# Nanobody substitutions against an archaeal KEOPS subunit

The nanobody covers a largely nonpolar surface formed by two helices, an adjoining loop and the edge of a strand, with charged residues around the rim. The target is a KEOPS complex subunit, or possibly one domain of it, from a Candidatus Bathyarchaeota archaeon. All structures and binding effects described here come from computation rather than measurement.

Target sequence: MGWLVRGLERATLKLKYPSRRIAEAIALAITPDNEKAPPGLRIETQIENSNLIASVYCERGLDSLTATLDDLLACIQAAERVLSATQHAQKASQL

Starting nanobody sequence: QVQLQESGGGLVQPGGSLTLSCAASGYTISGWIVGWFRQAPGKENEGVAAISPNGNVTTYADSVKGRFTISRDNAKDTVYLRMNSLKPEDTAIYYCASVRYGLSRSRRLEYWGQGTQVTVSS

Co-folded model of the target and the binder:
Amino acid sequence: MGWLVRGLERATLKLKYPSRRIAEAIALAITPDNEKAPPGLRIETQIENSNLIASVYCERGLDSLTATLDDLLACIQAAERVLSATQHAQKASQL
Amino acid sequence: QVQLQESGGGLVQPGGSLTLSCAASGYTISGWIVGWFRQAPGKENEGVAAISPNGNVTTYADSVKGRFTISRDNAKDTVYLRMNSLKPEDTAIYYCASVRYGLSRSRRLEYWGQGTQVTVSS
């Protein structure tokens, strides 16, 4: 596969949450300081209703994009566990 | 160099109060989700309370709602758990944890404290 980086690669994640405030809390934890990011890598987040939209912009090749997505998803899961653990305890009583 | 440290645990009578602190060193805790968790003997770790990076969102387990309050002072890199109306079933080791995504050397950042014992006993 020819994978010379000639332009911007982009990946977008859309995550649904129980409320807008929860989505905003996750967004705050996963939106890095892009001024300290490696050159050619930027992450932006938006909130749409109760959805978090995370976009990764990468000029560093597909391997770098993939690694960034993996790390970002792992962090999202950790943030959800921390913030939602108390909510999951409440929801677990419904099961 | 980088660590979370809980403090403020101890022995207290039922109905009493304690305030736990979770102090970050080696990093700035603003921008991080922080949660308090507890583990009682013979039980699984359970979430108690959590707070968003700017403090605008707080969540609580049903068992502590109305009695516990989580707060943060980002200027002091510290998160607090004020526990009122303590009950024997609140007896546990209390841990704090912080989570954030970073693009530097460590992309997923998750730190846990060592824990502080809270004992509620007559």

Numbering is sequential along each chain and follows no antibody scheme. One target helix presents Ala25, Leu28 and Ala29, and the other Asp71, Cys75, Ala79, Val82 and Leu83. The binder's CDR2 lies along the first, Ile33 of CDR1 spans both, and CDR3 reaches toward the target's Pro32, Leu41 and Ile43. Each candidate is made from and compared with the incumbent, the best design so far. Substitutions always refer to the binder.

## I33Q + R100Q

With I33Q + R100Q, predicted affinity falls sharply. In the starting design, Ile33 rests against the target's Ile26, Ala29, Ala79, Val82 and Leu83, and Arg100 against Ala29. The candidate cannot be placed reliably. A polar amide probably suits the nonpolar site at 33 poorly, but the two effects cannot be separated.

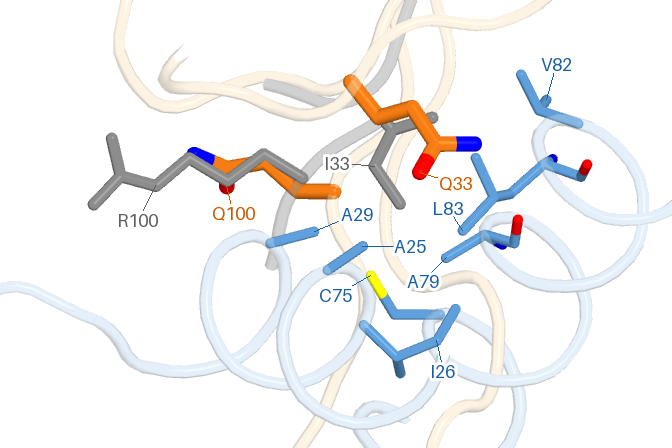
I33Q + R100Q overlaid on the earlier pose near target Ala29, Val82 and Leu83, with old side chains gray, new ones orange and target residues blue. Only one of the repeated predictions is pictured each time, with dashes for its possible hydrogen bonds; a bond that most other predictions lack is treated as absent in the text.

## P53M + R108S

P53M + R108S ranks far worse. Pro53 in CDR2 contacts the target's Leu28 and Ala29, while Arg108 in CDR3 lies over Ala74 and Cys75, near the like-charged Arg81. No dependable binding geometry emerges, so any relief from removing that charge is apparently outweighed.

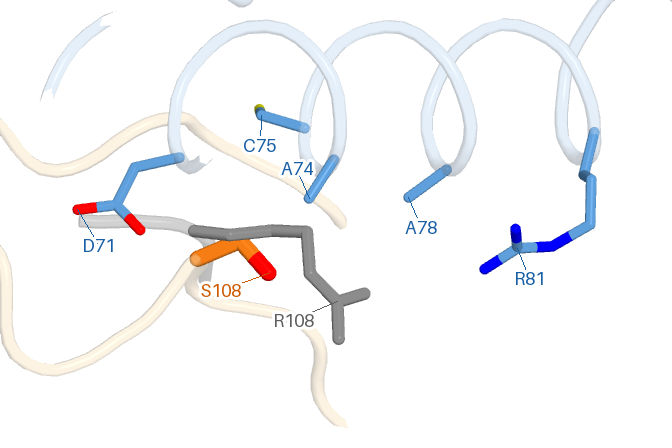
R108S beside target Ala74, Cys75 and Arg81.

## I33L

I33L is expected to be a stronger binder and becomes the incumbent. Leucine keeps the target's Ala29, Ala79, Val82 and Leu83 but gives up Ile26, and the binder's Arg107 loses its hydrogen bond to target Thr68. These losses do not explain the gain; leucine's different branching may simply fit better between the helices.

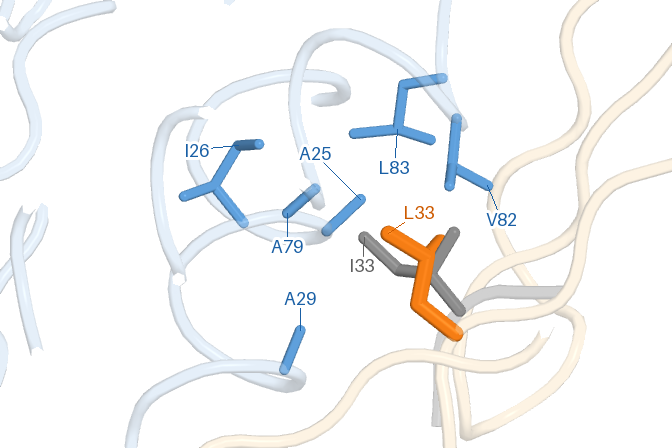
I33L among target Ile26, Ala29, Ala79, Val82 and Leu83.

## Y101F + R107M

Predicted affinity rises with Y101F + R107M, and both substitutions carry forward. Like the tyrosine, Phe101 makes a backbone hydrogen bond with the target's Ala29 and sits among Ile30, Pro32, Ile43, Asp71, Leu72 and Cys75. Arg107 only grazes Asp71, and methionine finds no lasting partner. The binder's Arg108 also moves away from Ala74, Cys75 and the like-charged Arg81. Removing a hydroxyl from a mostly nonpolar pocket could help, though neither substitution is tested alone.

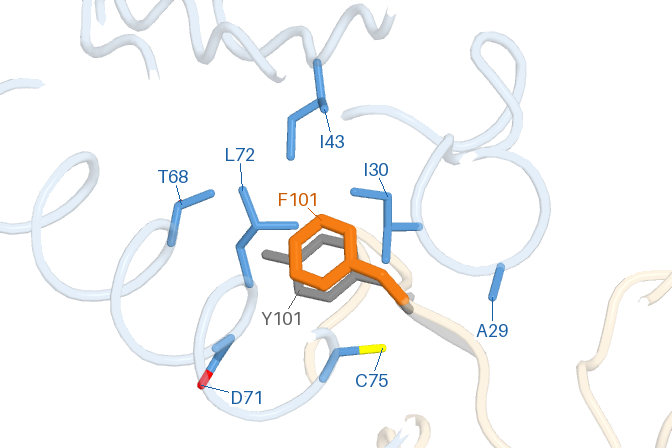
Y101F surrounded by target Ile30, Ile43, Leu72 and Cys75.

## V34P

V34P is predicted to impair binding severely. Val34 in CDR1 makes only glancing contact with the target's Val82, yet the proline candidate has no trustworthy pose. Proline lacks a backbone NH and restricts the chain, so it may distort the support for neighboring Leu33.

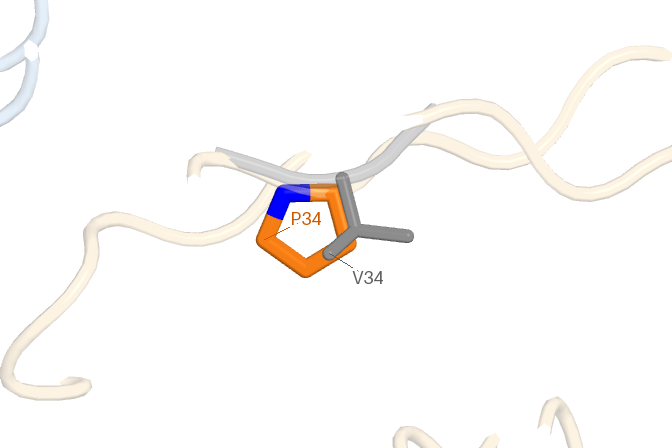
V34P, with no target residue close enough to be drawn.

## N54S + R100G

The N54S + R100G candidate is expected to be a much weaker binder. Asn54 leans on the target's Leu28, a contact serine does not maintain. Glycine at 100 brushes Ala29 and Cys75 just as arginine does. The lost CDR2 contact could matter, as could extra flexibility immediately before Phe101.

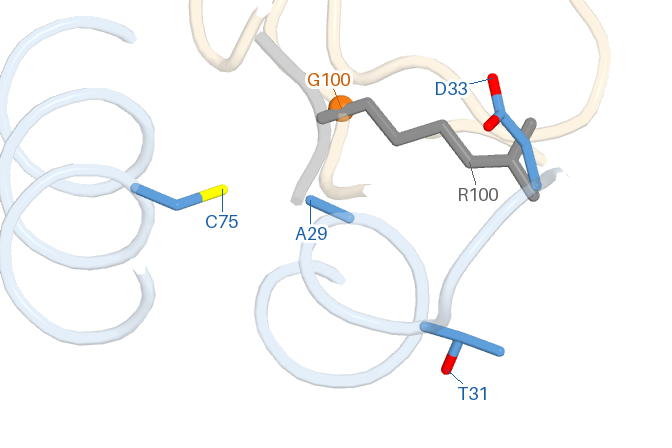
R100G near target Ala29, Thr31, Asp33 and Cys75.

## F101N

F101N makes predicted affinity fall steeply. Asparagine retains the backbone bond to the target's Ala29, still touches Ile30 and Cys75, and adds a hydrogen bond to the Ile30 backbone. However, it no longer reaches Pro32, Ile43, Asp71 or Leu72, and the binder's Leu103 loses Leu41. An extra hydrogen bond seems a poor exchange for a ring that fills the pocket.

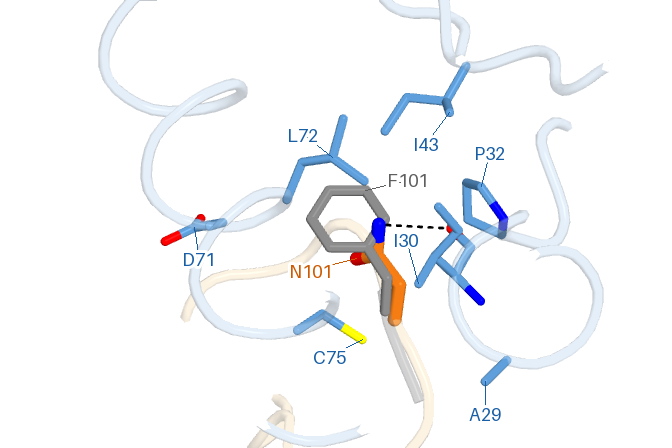
F101N among target Ala29, Ile30, Ile43, Leu72 and Cys75.

## V99I + L103R

V99I + L103R ranks far below the incumbent. Isoleucine at 99 keeps the target's Ala78 and Ala79 and adds Val82. Leu103 covers Pro32, Ala37, Leu41 and Ile43, whereas arginine holds none of them. Uncovering this hydrophobic patch is the likelier cause, although crowding at 99 cannot be excluded.

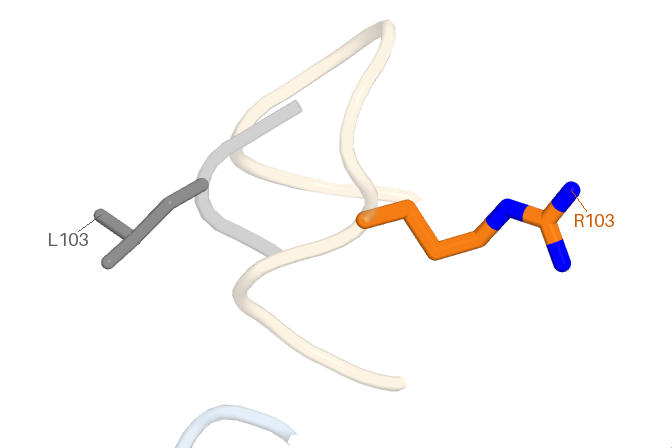
L103R with the old binder overlaid on the new pose and no target residue close enough to be drawn.

## L33R

L33R is predicted to impair binding greatly. Leucine nestles against the target's Ala29, Ala79, Val82 and Leu83, while the arginine candidate settles into no credible pose. These side chains offer nothing to compensate a buried charge, which plausibly explains the result.

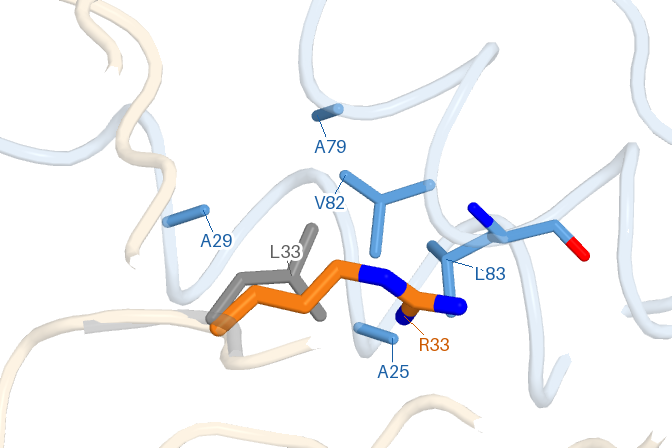
L33R overlaid on the earlier pose near target Ala29, Ala79, Val82 and Leu83.

## L103S

L103S is expected to be a weaker binder. Serine leaves the target's Pro32, Ala37, Leu41 and Ile43 uncovered, and the binder's Phe101 also loses Pro32. A new contact between Met107 and target Asp71 does not make up for this. The single substitution suggests that nonpolar cover of this patch is valuable.

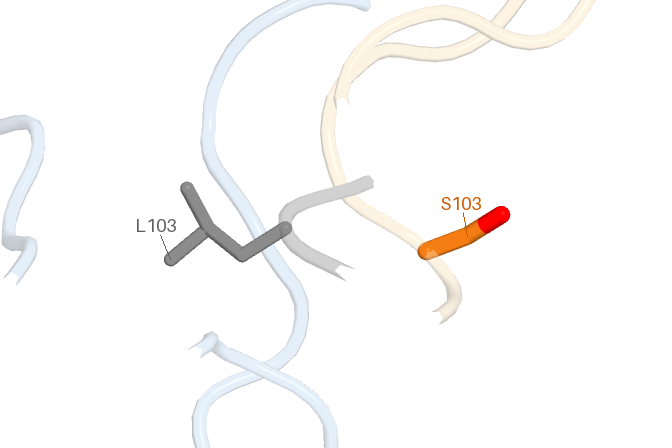
L103S with the old binder overlaid on the new pose and no target residue near enough to appear.

## V99Y + F101L

For V99Y + F101L, predicted affinity falls a long way. Val99 fits against the target's Ala78 and Ala79, and Phe101 occupies the pocket by Ile30 and Leu72. The candidate's placement is too uncertain to assign new contacts. Tyrosine may be too bulky against the helix, leucine may underfill the pocket, or both.

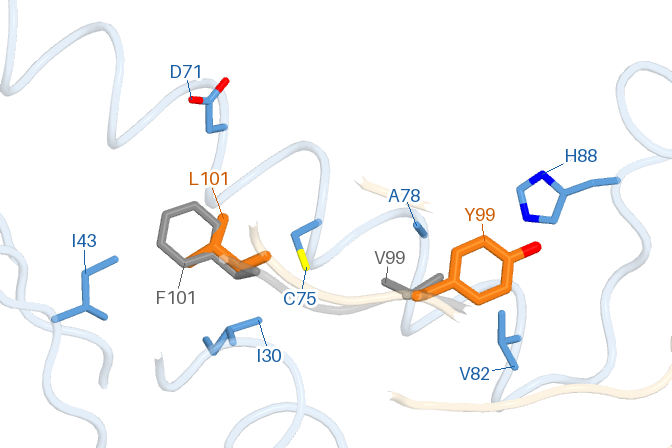
V99Y + F101L near target Ile30, Ile43, Cys75, Ala78 and Val82.

## P53G + S106F

P53G + S106F ranks better and becomes the incumbent. Glycine only skims the target's Leu28, where proline contacts both Leu28 and Ala29. Ser106 has no stable partner, but phenylalanine spreads over Pro32, Ala37, Pro38, Leu41, Arg42 and Ile43, including the patch that Leu103 has been covering. The ring is the more obvious source of the gain, though a more flexible CDR2 may contribute.

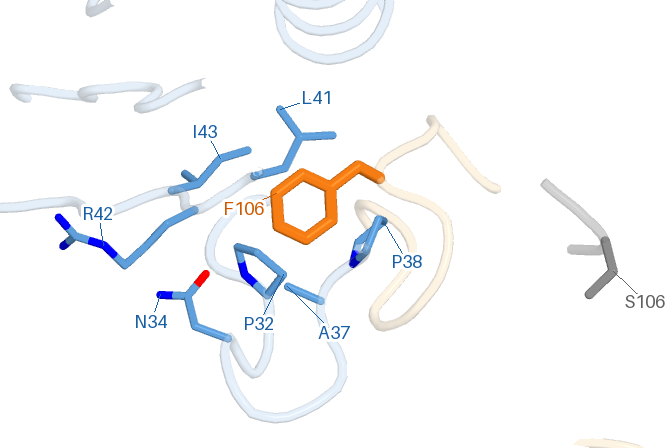
S106F beside target Pro32, Ala37, Pro38, Leu41 and Ile43, with the old binder overlaid on the new pose.

## F101S

F101S is expected to be a far weaker binder. The backbone bond to the target's Ala29 survives, as does contact with Ile30, but Ile43, Asp71, Leu72 and Cys75 are lost. As with asparagine, the backbone interaction appears insufficient without a large side chain in the pocket.

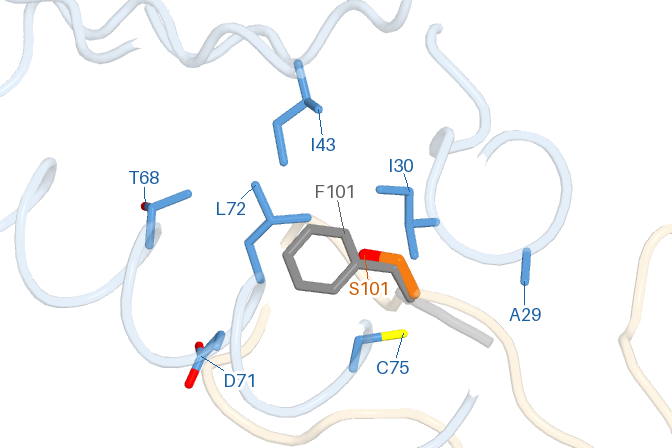
F101S among target Ala29, Ile30, Ile43, Leu72 and Cys75.

## S52Q + R108Y

The pair S52Q + R108Y ranks much worse. Glutamine keeps Ser52's contact with the target's Ala25 and adds Leu28, while tyrosine keeps Arg108's contacts with Ala74 and Cys75 and adds Ala78. The added contacts do not account for the drop. Either larger group might push the binder off its preferred seating.

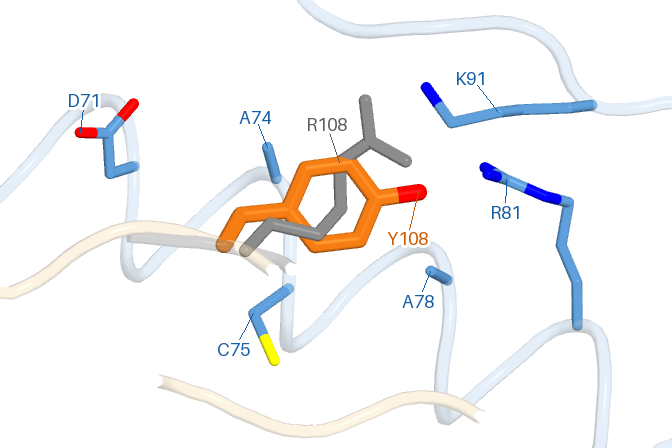
R108Y beside target Ala74, Cys75, Ala78 and Arg81.

## G31V + R108Y

G31V + R108Y is predicted to impair binding heavily. Gly31 in CDR1 lightly touches the target's Leu28, and valine makes no persistent contact. Tyr108 again adds Ala78, and the binder's Leu103 picks up Ile43. Two poor results cast suspicion on the shared tyrosine without isolating it, since valine could also strain a backbone shape that glycine permits.

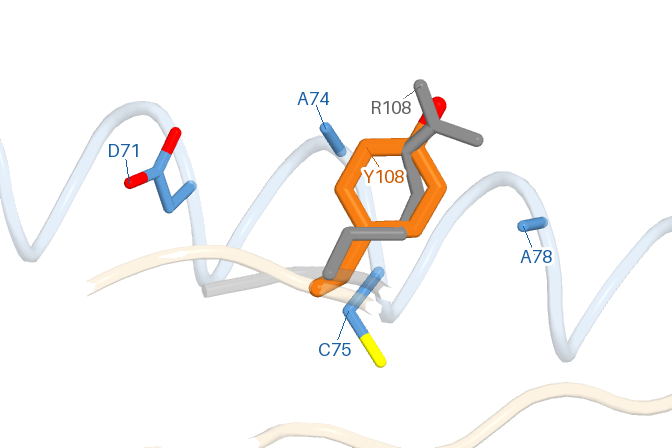
R108Y near target Asp71, Ala74, Cys75 and Ala78.

## S52N + S104N

Predicted affinity falls with S52N + S104N. Asparagine at 52 touches the target's Ala25 just as serine does. At 104 in CDR3, faint contacts with Lys36 and Pro38 give way to firmer contact with Lys36. The contacts leave the decline unexplained, though this and the glutamine candidate are both consistent with limited room at 52.

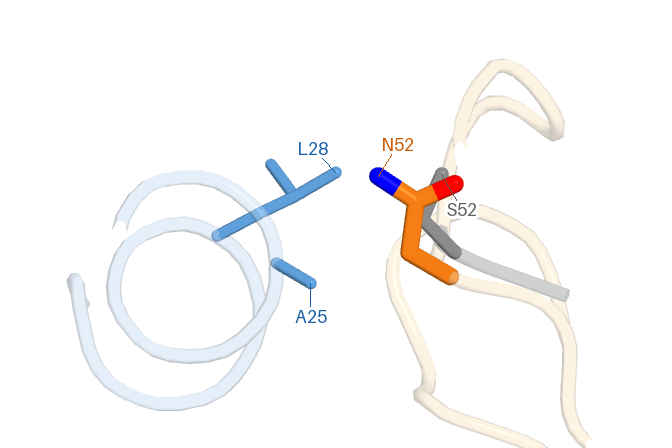
S52N beside target Ala25 and Leu28.

## L33S

L33S ranks far worse than the incumbent. Leu33 now sits on the target's Ala79, Val82 and Leu83, and replacing it with serine leaves the complex without a well-defined arrangement. A small polar side chain presumably cannot cover this hydrophobic stretch of helix.

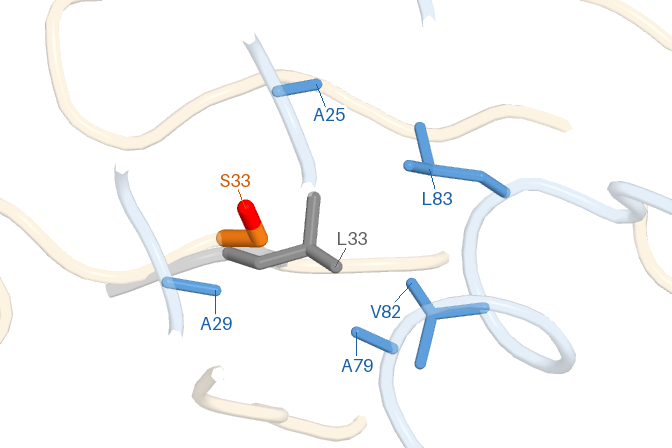
L33S overlaid on the earlier pose near target Ala79, Val82 and Leu83.

## L33A + F101P

L33A + F101P is expected to be a much weaker binder. No reliable pose is found. Alanine removes most of the side chain that meets the target's Ala79, Val82 and Leu83. Proline removes the aromatic ring from the Ile30 and Leu72 pocket and may disturb the backbone bond to Ala29. Either change could be enough.

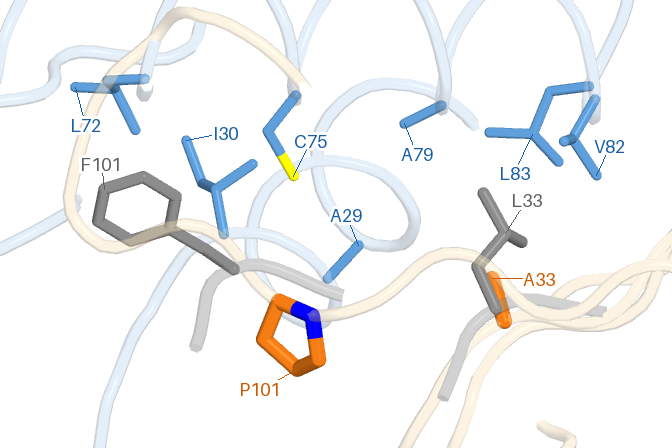
L33A + F101P overlaid on the earlier pose near target Ala29, Ile30, Leu72, Val82 and Leu83.

## L103G + M107R

L103G + M107R is predicted to improve binding, and both substitutions are kept. With Phe106 present, Leu103 contacts only the target's Pro32; glycine gives that up and just grazes Lys36. The restored Arg107 forms a salt bridge with Asp71, which methionine hardly reaches.

Unlike the earlier replacements of Leu103, this one comes after Phe106 has taken over the hydrophobic patch, probably making leucine dispensable. Arg107 did not form this bridge in the earlier incumbents, so glycine may let the loop position it better. Their contributions are not separated.

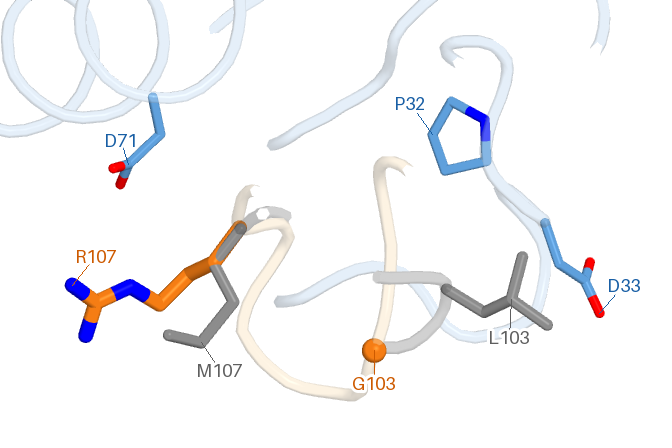
L103G + M107R near target Pro32, Asp33 and Asp71.

## The resulting design

The best design overall carries I33L + P53G + Y101F + L103G + S106F, with position 107 back to arginine. It ranks far better than the start, and its interface is predicted with confidence.

Final nanobody sequence: QVQLQESGGGLVQPGGSLTLSCAASGYTISGWLVGWFRQAPGKENEGVAAISGNGNVTTYADSVKGRFTISRDNAKDTVYLRMNSLKPEDTAIYYCASVRFGGSRFRRLEYWGQGTQVTVSS

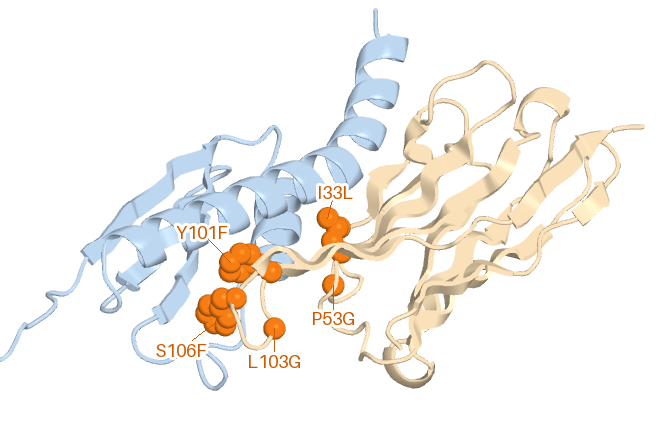
The whole final complex, with the target pale blue, the binder pale orange and side chains that differ from the start as orange spheres.

## What this target wants from a binder

The predictions favor hydrophobic side chains at three sites. Binder position 33 needs a sizeable aliphatic residue against the target's Ala79, Val82 and Leu83, with leucine preferred to isoleucine. Position 101 needs an aromatic ring among Ile30, Ile43, Leu72 and Cys75, together with the backbone bond to Ala29. The patch around Pro32, Ala37, Leu41 and Ile43 needs nonpolar cover, supplied first by Leu103 and finally by Phe106.

Around these sites, the best model pairs the binder's Arg107 with target Asp71 and hydrogen-bonds Arg100 to the Thr31 backbone. It keeps Ser52, Asn54, Val99 and Arg108 against the helices, although the evidence for each comes only from paired substitutions.

The predictions disfavor polar or charged residues at 33, small polar residues at 101, proline at 34, and removing Leu103 before another side chain covers its patch. Larger residues at 52 and tyrosine at 108 also warrant caution, because their candidates rank worse even where they touch more of the target.